Mutating a minibinder against D,D-heptose 1,7-bisphosphate phosphatase

Target, the phosphatase from a Verrucomicrobiota bacterium (possibly one domain of it): MKSGRFKAVFLDRDGTLMVDPGYPSKPEQVQVLAGVKEGLTSLRSAGFTLVIVTNQSGIGRGFFTETDFWAVQTRLGTLLGVDLINTTYFCPDHPEKASNRRKPGPGMLFEAADDLDISLGESFMIGDKASDIEAGLNAGVKACVWITEAANVTFAGRKNVWIAPDFKTAVELVLLGEVPKV

Starting binder, 93 residues: DIFDELMREINKFERLLDEDGPDFDELERMLKKLFRRLLRLNESMFENGGKNEDITSEELLILLTEFQRVKHKFKRKRREKDDKDNKDKDKKR

Predicted structure:
Amino acid sequence: MKSGRFKAVFLDRDGTLMVDPGYPSKPEQVQVLAGVKEGLTSLRSAGFTLVIVTNQSGIGRGFFTETDFWAVQTRLGTLLGVDLINTTYFCPDHPEKASNRRKPGPGMLFEAADDLDISLGESFMIGDKASDIEAGLNAGVKACVWITEAANVTFAGRKNVWIAPDFKTAVELVLLGEVPKV
Amino acid sequence: DIFDELMREINKFERLLDEDGPDFDELERMLKKLFRRLLRLNESMFENGGKNEDITSEELLILLTEFQRVKHKFKRKRREKDDKDNKDKDKKR
Repeated sequence: MKSGRFKAVFLDRDGTLMVDPGYPSKPEQVQVLAGVKEGLTSLRSAGFTLVIVTNQSGIGRGFFTETDFWAVQTRLGTLLGVDLINTTYFCPDHPEKASNRRKPGPGMLFEAADDLDISLGESFMIGDKASDIEAGLNAGVKACVWITEAANVTFAGRKNVWIAPDFKTAVELVLLGEVPKV
Repeated sequence: DIFDELMREINKFERLLDEDGPDFDELERMLKKLFRRLLRLNESMFENGGKNEDITSEELLILLTEFQRVKHKFKRKRREKDDKDNKDKDKKR
């Protein structure tokens, strides 16, 4: 993998940036979580490219359409401000027929790195599910922040998986981990 | 008008993608150029507190949403083409 010029934060959407209502398909279902707008602003100010990577199996399952997905994305962009998120990747695959683009596969992160000239080794993943963390690890990101309230042992012994109780704390950990120890 | 110009370029890209036998290498070059321009507008708007003299935030949201839709369509069609080419290679073996 060719090393890129830009650092990124890869972001899960449902449960990380907004409340997860289960297969969101309508703009009125978008509820941005506390501290998210402020945290994203801090990350952009620190020079990170911000990239949403989201599994959207509701499309492959036939629960809603790609048009519905973009309506939700438009509402999210309105609430956050168009200038915070640089771009979005989604995987519509049914889980039983999924490509490596579906998390925990790293395919969307690789795609973003190629498109945006991202250095994965200087980049981070933030998500609320183990599959988000595994996707970041599989892509070779510098570190992942798992948003969870429990003392979780799924990734025990991994120095590059950090736990935060909320998005604000996850951002603080990323900003601290960016600074060289020297 | 930068909004009208970029919307015309996005629409042109989609028309070419929808043609029979699209030139995926040329379309990829067009897509990357469009992407860089849109990312620059996004960065400029961020640097100016959500404002830009040449485009409104609402116009940029429309552009970015349409661009992402056609980019996803391009990526899907390219993957489908690559899968088809690999199956043809396997049949020759």

The site on the target took in a loop running from V82 to N86, the adjoining strand from T87 to F90, and helical surfaces bearing R44, W70 and the acidic E111, D114 and D115. The binder faced it with helices 2 and 3. All structures and binding outcomes here came from prediction, and none was measured. Each step was made on the best design so far, called the reference, which at first was the starting binder.

Step 1 was F46H, in helix 2, and it lowered predicted affinity sharply. The binder's F46 had rested against target R44, S45, D83 and L84. Histidine stayed on R44 and D83 and made a hydrogen bond to D83, but lost S45 and L84. The new bond apparently could not pay for replacing a hydrophobic ring with a smaller, polar one.

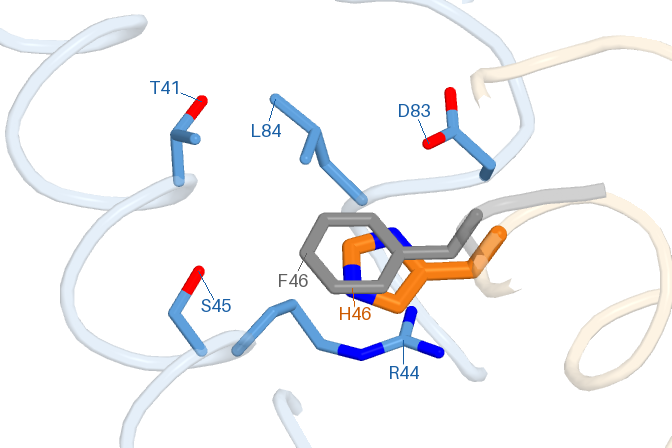
F46H beside target R44, S45, D83 and L84, with the old side chain in gray, the new one in orange and the target's residues in blue. In every panel, a dashed line is a polar contact in that particular model; the text counts only contacts that most of the models share.

Step 2 combined L60I and R79A, in helix 3. Against the reference, the pair was predicted to leave a much poorer binder. Isoleucine touched target V82 just as leucine had. The binder's R79 had lain against target R101, despite their shared positive charge, and alanine made no lasting contact. Removing that possible repulsion was no cure, though the cost could have come from either the missing arginine or the branched isoleucine.

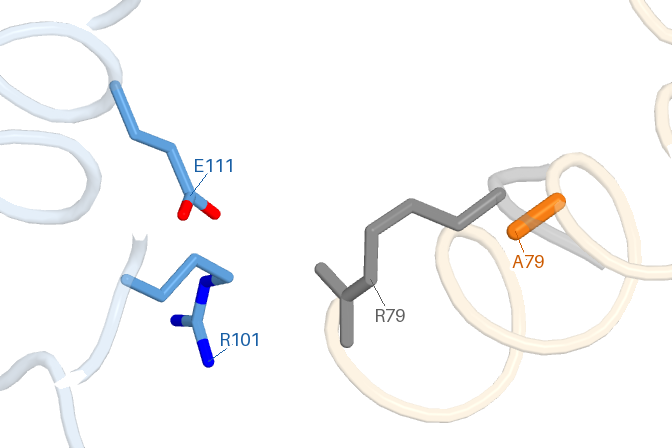
R79A with target R101 and E111.

Step 3 assessed L61Q with R79H, and the modelled binder fell far short of the reference. The binder's L61 had covered target T74, G77 and V82, whereas glutamine kept only V82. Histidine at 79 lost touch with target R101. A polar amide probably suited this packing position less well than leucine, but the two losses could not be separated.

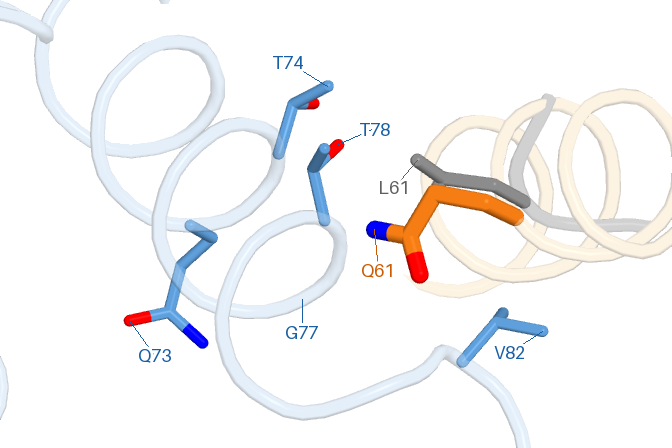
L61Q with target T74, G77, T78 and V82.

Step 4, K91R, left predicted affinity about where it was. Neither side chain, near the binder's C-terminus, held a contact with the target, and the swap preserved the charge. The reference stood.

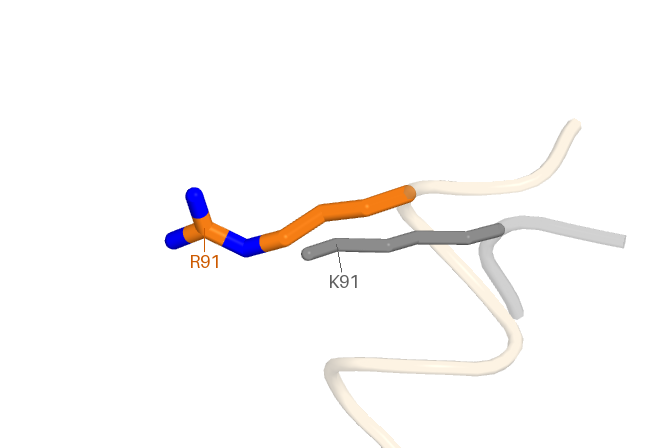
K91R, with the old binder laid onto the new pose and no target residue near enough to draw.

Step 5 paired F46H with Q68I and was predicted to give a far weaker binder. The complex could not be placed with confidence, so its new contacts were unknown. In the reference, the binder's Q68, in helix 3, lay on target W70 and hydrogen-bonded to the backbone of T88, a bond that an isoleucine side chain cannot make. F46H had already been costly alone, so the share owed to Q68I stayed unclear.

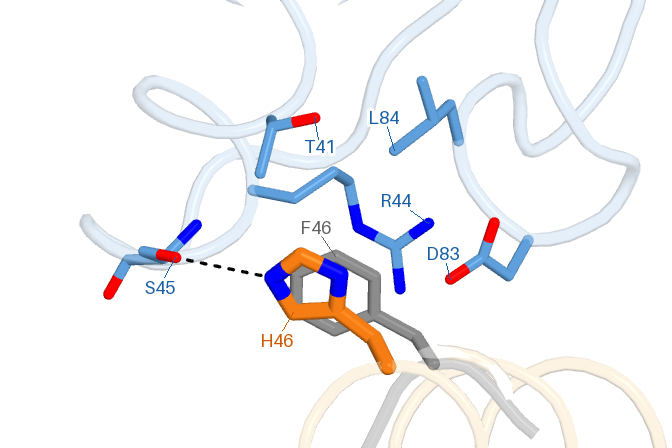
F46H with target R44, S45, D83 and L84.

Step 6 tested F35L with K75N, and the computed binder underperformed the reference by a wide margin. The binder's F35, in helix 2, had sat on target T87 and L116, while leucine touched D115 and L116. Its K75, in helix 3, had formed salt bridges with target E111 and D115, and neutral asparagine managed only a hydrogen bond to E111. Binder K71 gained a salt bridge to E111, but the hydrogen bonds to target T88 and Y89 and the contact with R101 disappeared. Less hydrophobic bulk and less positive charge were both plausible causes.

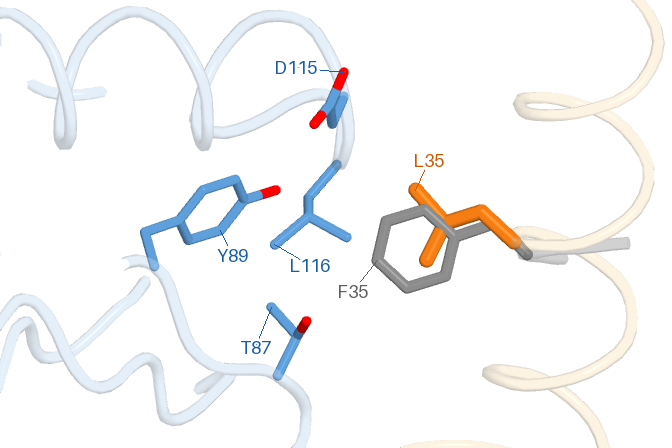
F35L with target T87, Y89, D115 and L116.

Step 7 introduced F46M and R76K, which together cut predicted affinity heavily. No reliable pose emerged. The mutations replaced the binder's ring at the target's R44 and L84 patch with a flexible chain, and shortened the helix 3 residue that had formed a salt bridge with target E66. Each kept its broad chemical class, so shape may have mattered, although neither was tested alone.

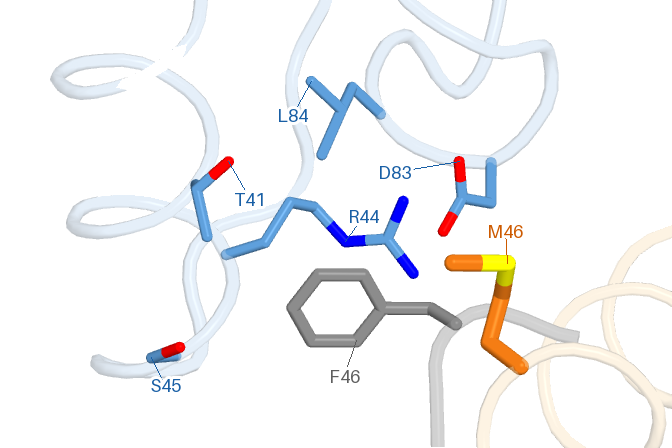
F46M, with the variant laid onto the earlier design's pose, beside target R44, S45, D83 and L84.

Step 8 made E43D and K75F. Relative to the reference, the result was expected to bind much more poorly. Aspartate, in helix 2, kept the salt bridge to target R44 and added a hydrogen bond to N86. Phenylalanine at 75 gave up both salt bridges and only grazed target E111. Elsewhere, binder K32 reached target D114 and binder H72 reached E66, while binder L60, R69 and R79 lost their packing. An uncharged ring facing an acidic patch looked the likelier culprit, though the pairing left that unproven.

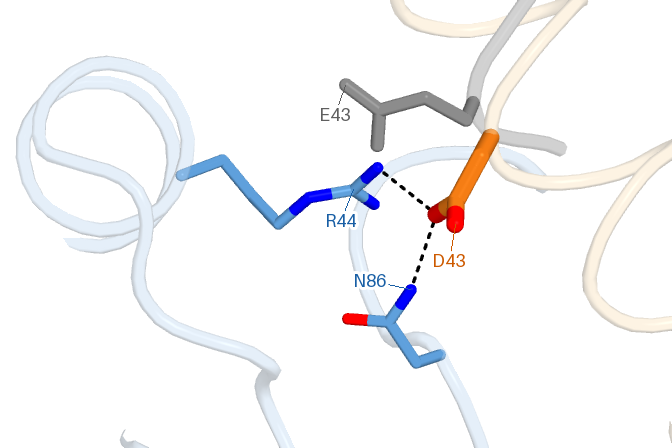
E43D with target R44 and N86.

Step 9 assessed L64M, in helix 3, and the binder outperformed the reference in the prediction. Leucine had only brushed target V82, whereas methionine settled against it. The longer, more flexible side chain probably closed a gap beside this hydrophobic loop residue. The L64M design became the reference.

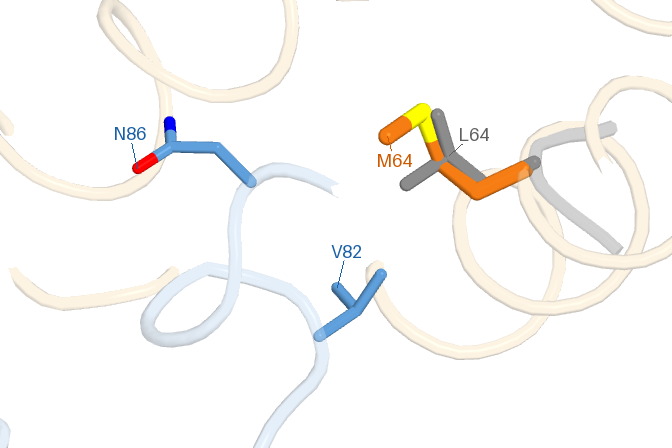
L64M with target V82 and N86.

Step 10, F35V, reduced predicted affinity. Valine lost the contact with target T87 and scarcely reached D115 and L116. Binder K71 traded its salt bridge with target D115 for a hydrogen bond to T87, and binder L61 came off target T78. Taken with the leucine of step 6, this suggested that position 35 needed a large side chain to span T87 and L116.

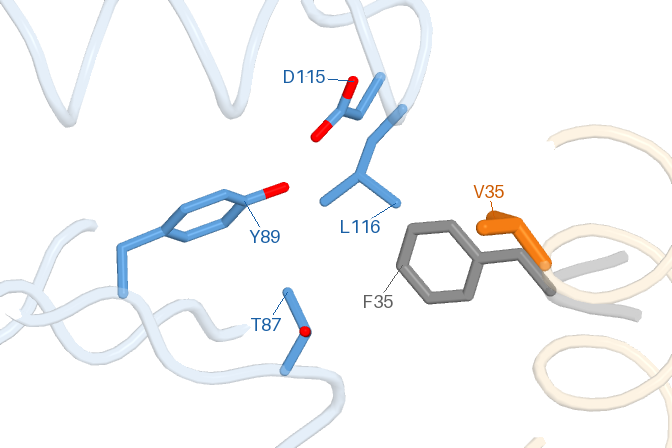
F35V with target T87, Y89, D115 and L116.

Step 11 was F74L, in helix 3, and it was predicted to leave the binder far poorer than the reference. Neither residue had a persistent contact with the target. Binder Q68 gained a hydrogen bond to target T87 and binder K75 lost packing against E111, small shifts that did not explain so large a drop. The ring may have supported the binder's own fold.

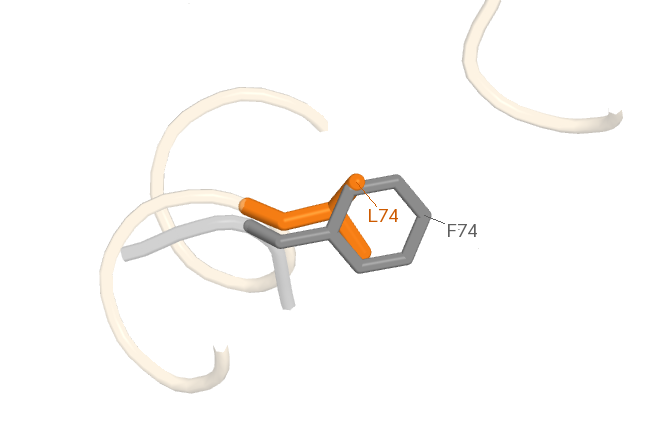
F74L, with no target residue near enough to draw.

Step 12 tested F46H on the design carrying M64, and the modelled binder underperformed the reference. As in step 1, histidine hydrogen-bonded to target D83 while giving up S45 and L84. Binder position 65 also lost its contact with target W70. The drop was less severe this time, but again pointed to hydrophobic coverage being worth more here than a polar bond.

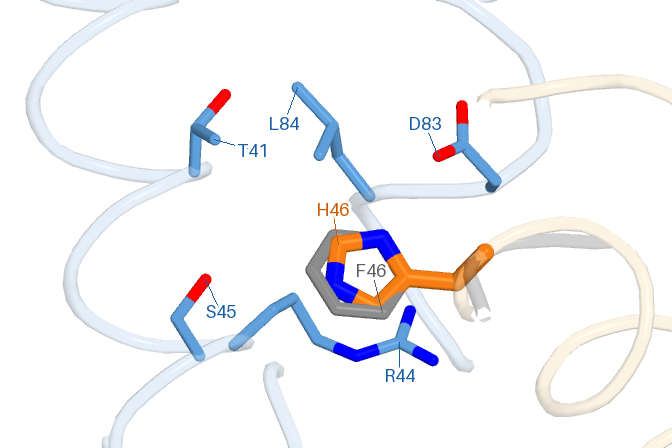
F46H with target R44, S45, D83 and L84.

Step 13 brought in K32R and E47R, both in helix 2, and they raised predicted affinity. The binder's K32 had held no regular contact, but arginine formed a salt bridge with target D114, plausibly helped by its reach and broad charged tip. Position 47 made no lasting target contact before or after, although reversing its charge could have had an indirect effect. The salt bridge was the visible gain, but the credit belonged to the pair. Both mutations joined M64 in the reference.

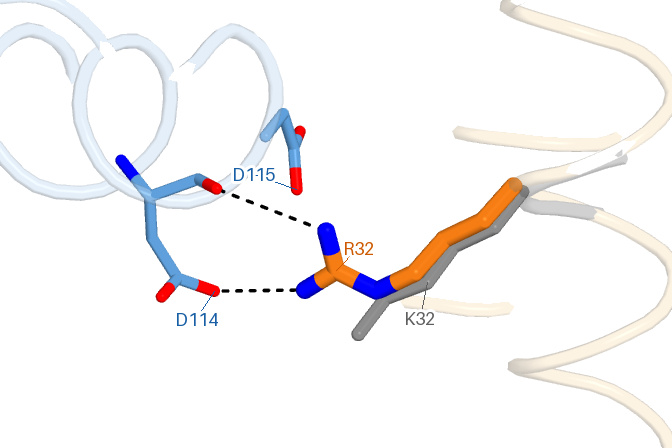
K32R with target D114 and D115.

Step 14, R36K, was predicted to leave the binder essentially unchanged from the reference. This helix 2 position did not engage the target with either residue, and it remained positive. The mutation was not kept.

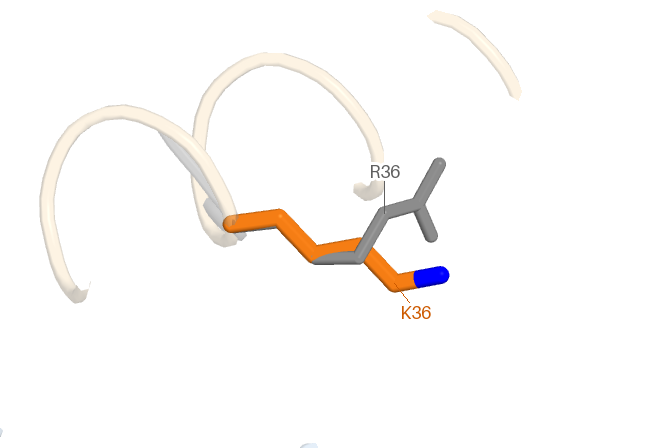
R36K, with no target residue near enough to draw.

Step 15 assessed N42Q with T65I, and the computed binder surpassed the reference. The binder's N42, in helix 2, had touched target D83 and hydrogen-bonded to R44, N86 and the backbone of V82. Glutamine, one carbon longer, gave up R44, kept the rest, and added a hydrogen bond to the backbone of I85 and packing against N86. In helix 3, threonine at 65 had touched only target W70, while isoleucine covered W70, Q73 and T74. Binder L39 lost its contact with target L116. A closer polar fit to the loop and wider hydrophobic coverage could each have helped, and both mutations were kept.

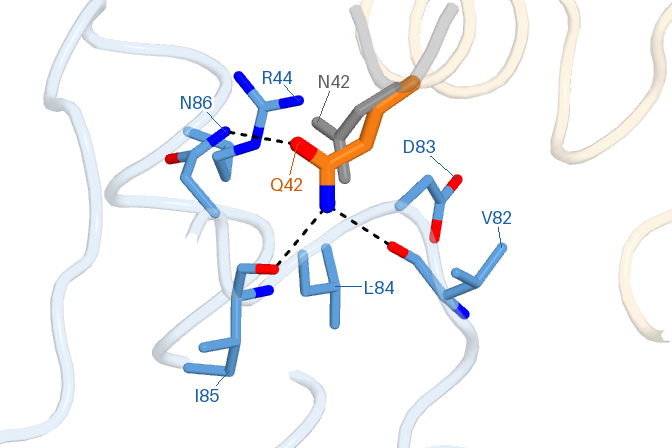
N42Q with target R44 and the loop from V82 to N86.

The best design overall carried K32R, N42Q, E47R, L64M and T65I. It was predicted to bind far better than the starting binder, with a confidently modelled interface.

Final binder: DIFDELMREINKFERLLDEDGPDFDELERMLRKLFRRLLRLQESMFRNGGKNEDITSEELLILMIEFQRVKHKFKRKRREKDDKDNKDKDKKR

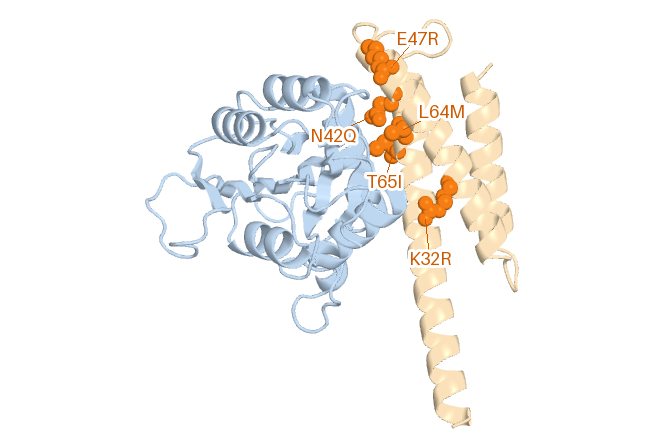
The whole final complex, with the target in pale blue, the binder in pale orange and the side chains that differ from the start as orange spheres.

For this target, the predictions favored large hydrophobic side chains on both contacting helices. The clearest cases were phenylalanine at binder position 46, over target R44, S45, D83 and L84, phenylalanine at 35, over T87 and L116, and methionine at 64, beside V82. Leucine at 60 and 61 and isoleucine at 65 extended that packing across target V82 and the W70 helix, on evidence from paired mutations only.

Among polar residues, the favored design had glutamines at binder positions 42 and 68 bonding to the exposed backbone of the target's loop and strand. Binder R32, K71, K75, R76 and R79 met the target's acidic D114, D115, E66 and E111, and binder E43 met target R44, although none of these was tested in isolation. The predictions argued against histidine at 46, a smaller residue at 35, and leucine in place of F74, even though F74 lay off the interface. Less directly, they argued against removing the positive charge at 75 or 79, while swaps between lysine and arginine at the non-contacting positions 36 and 91 made little difference.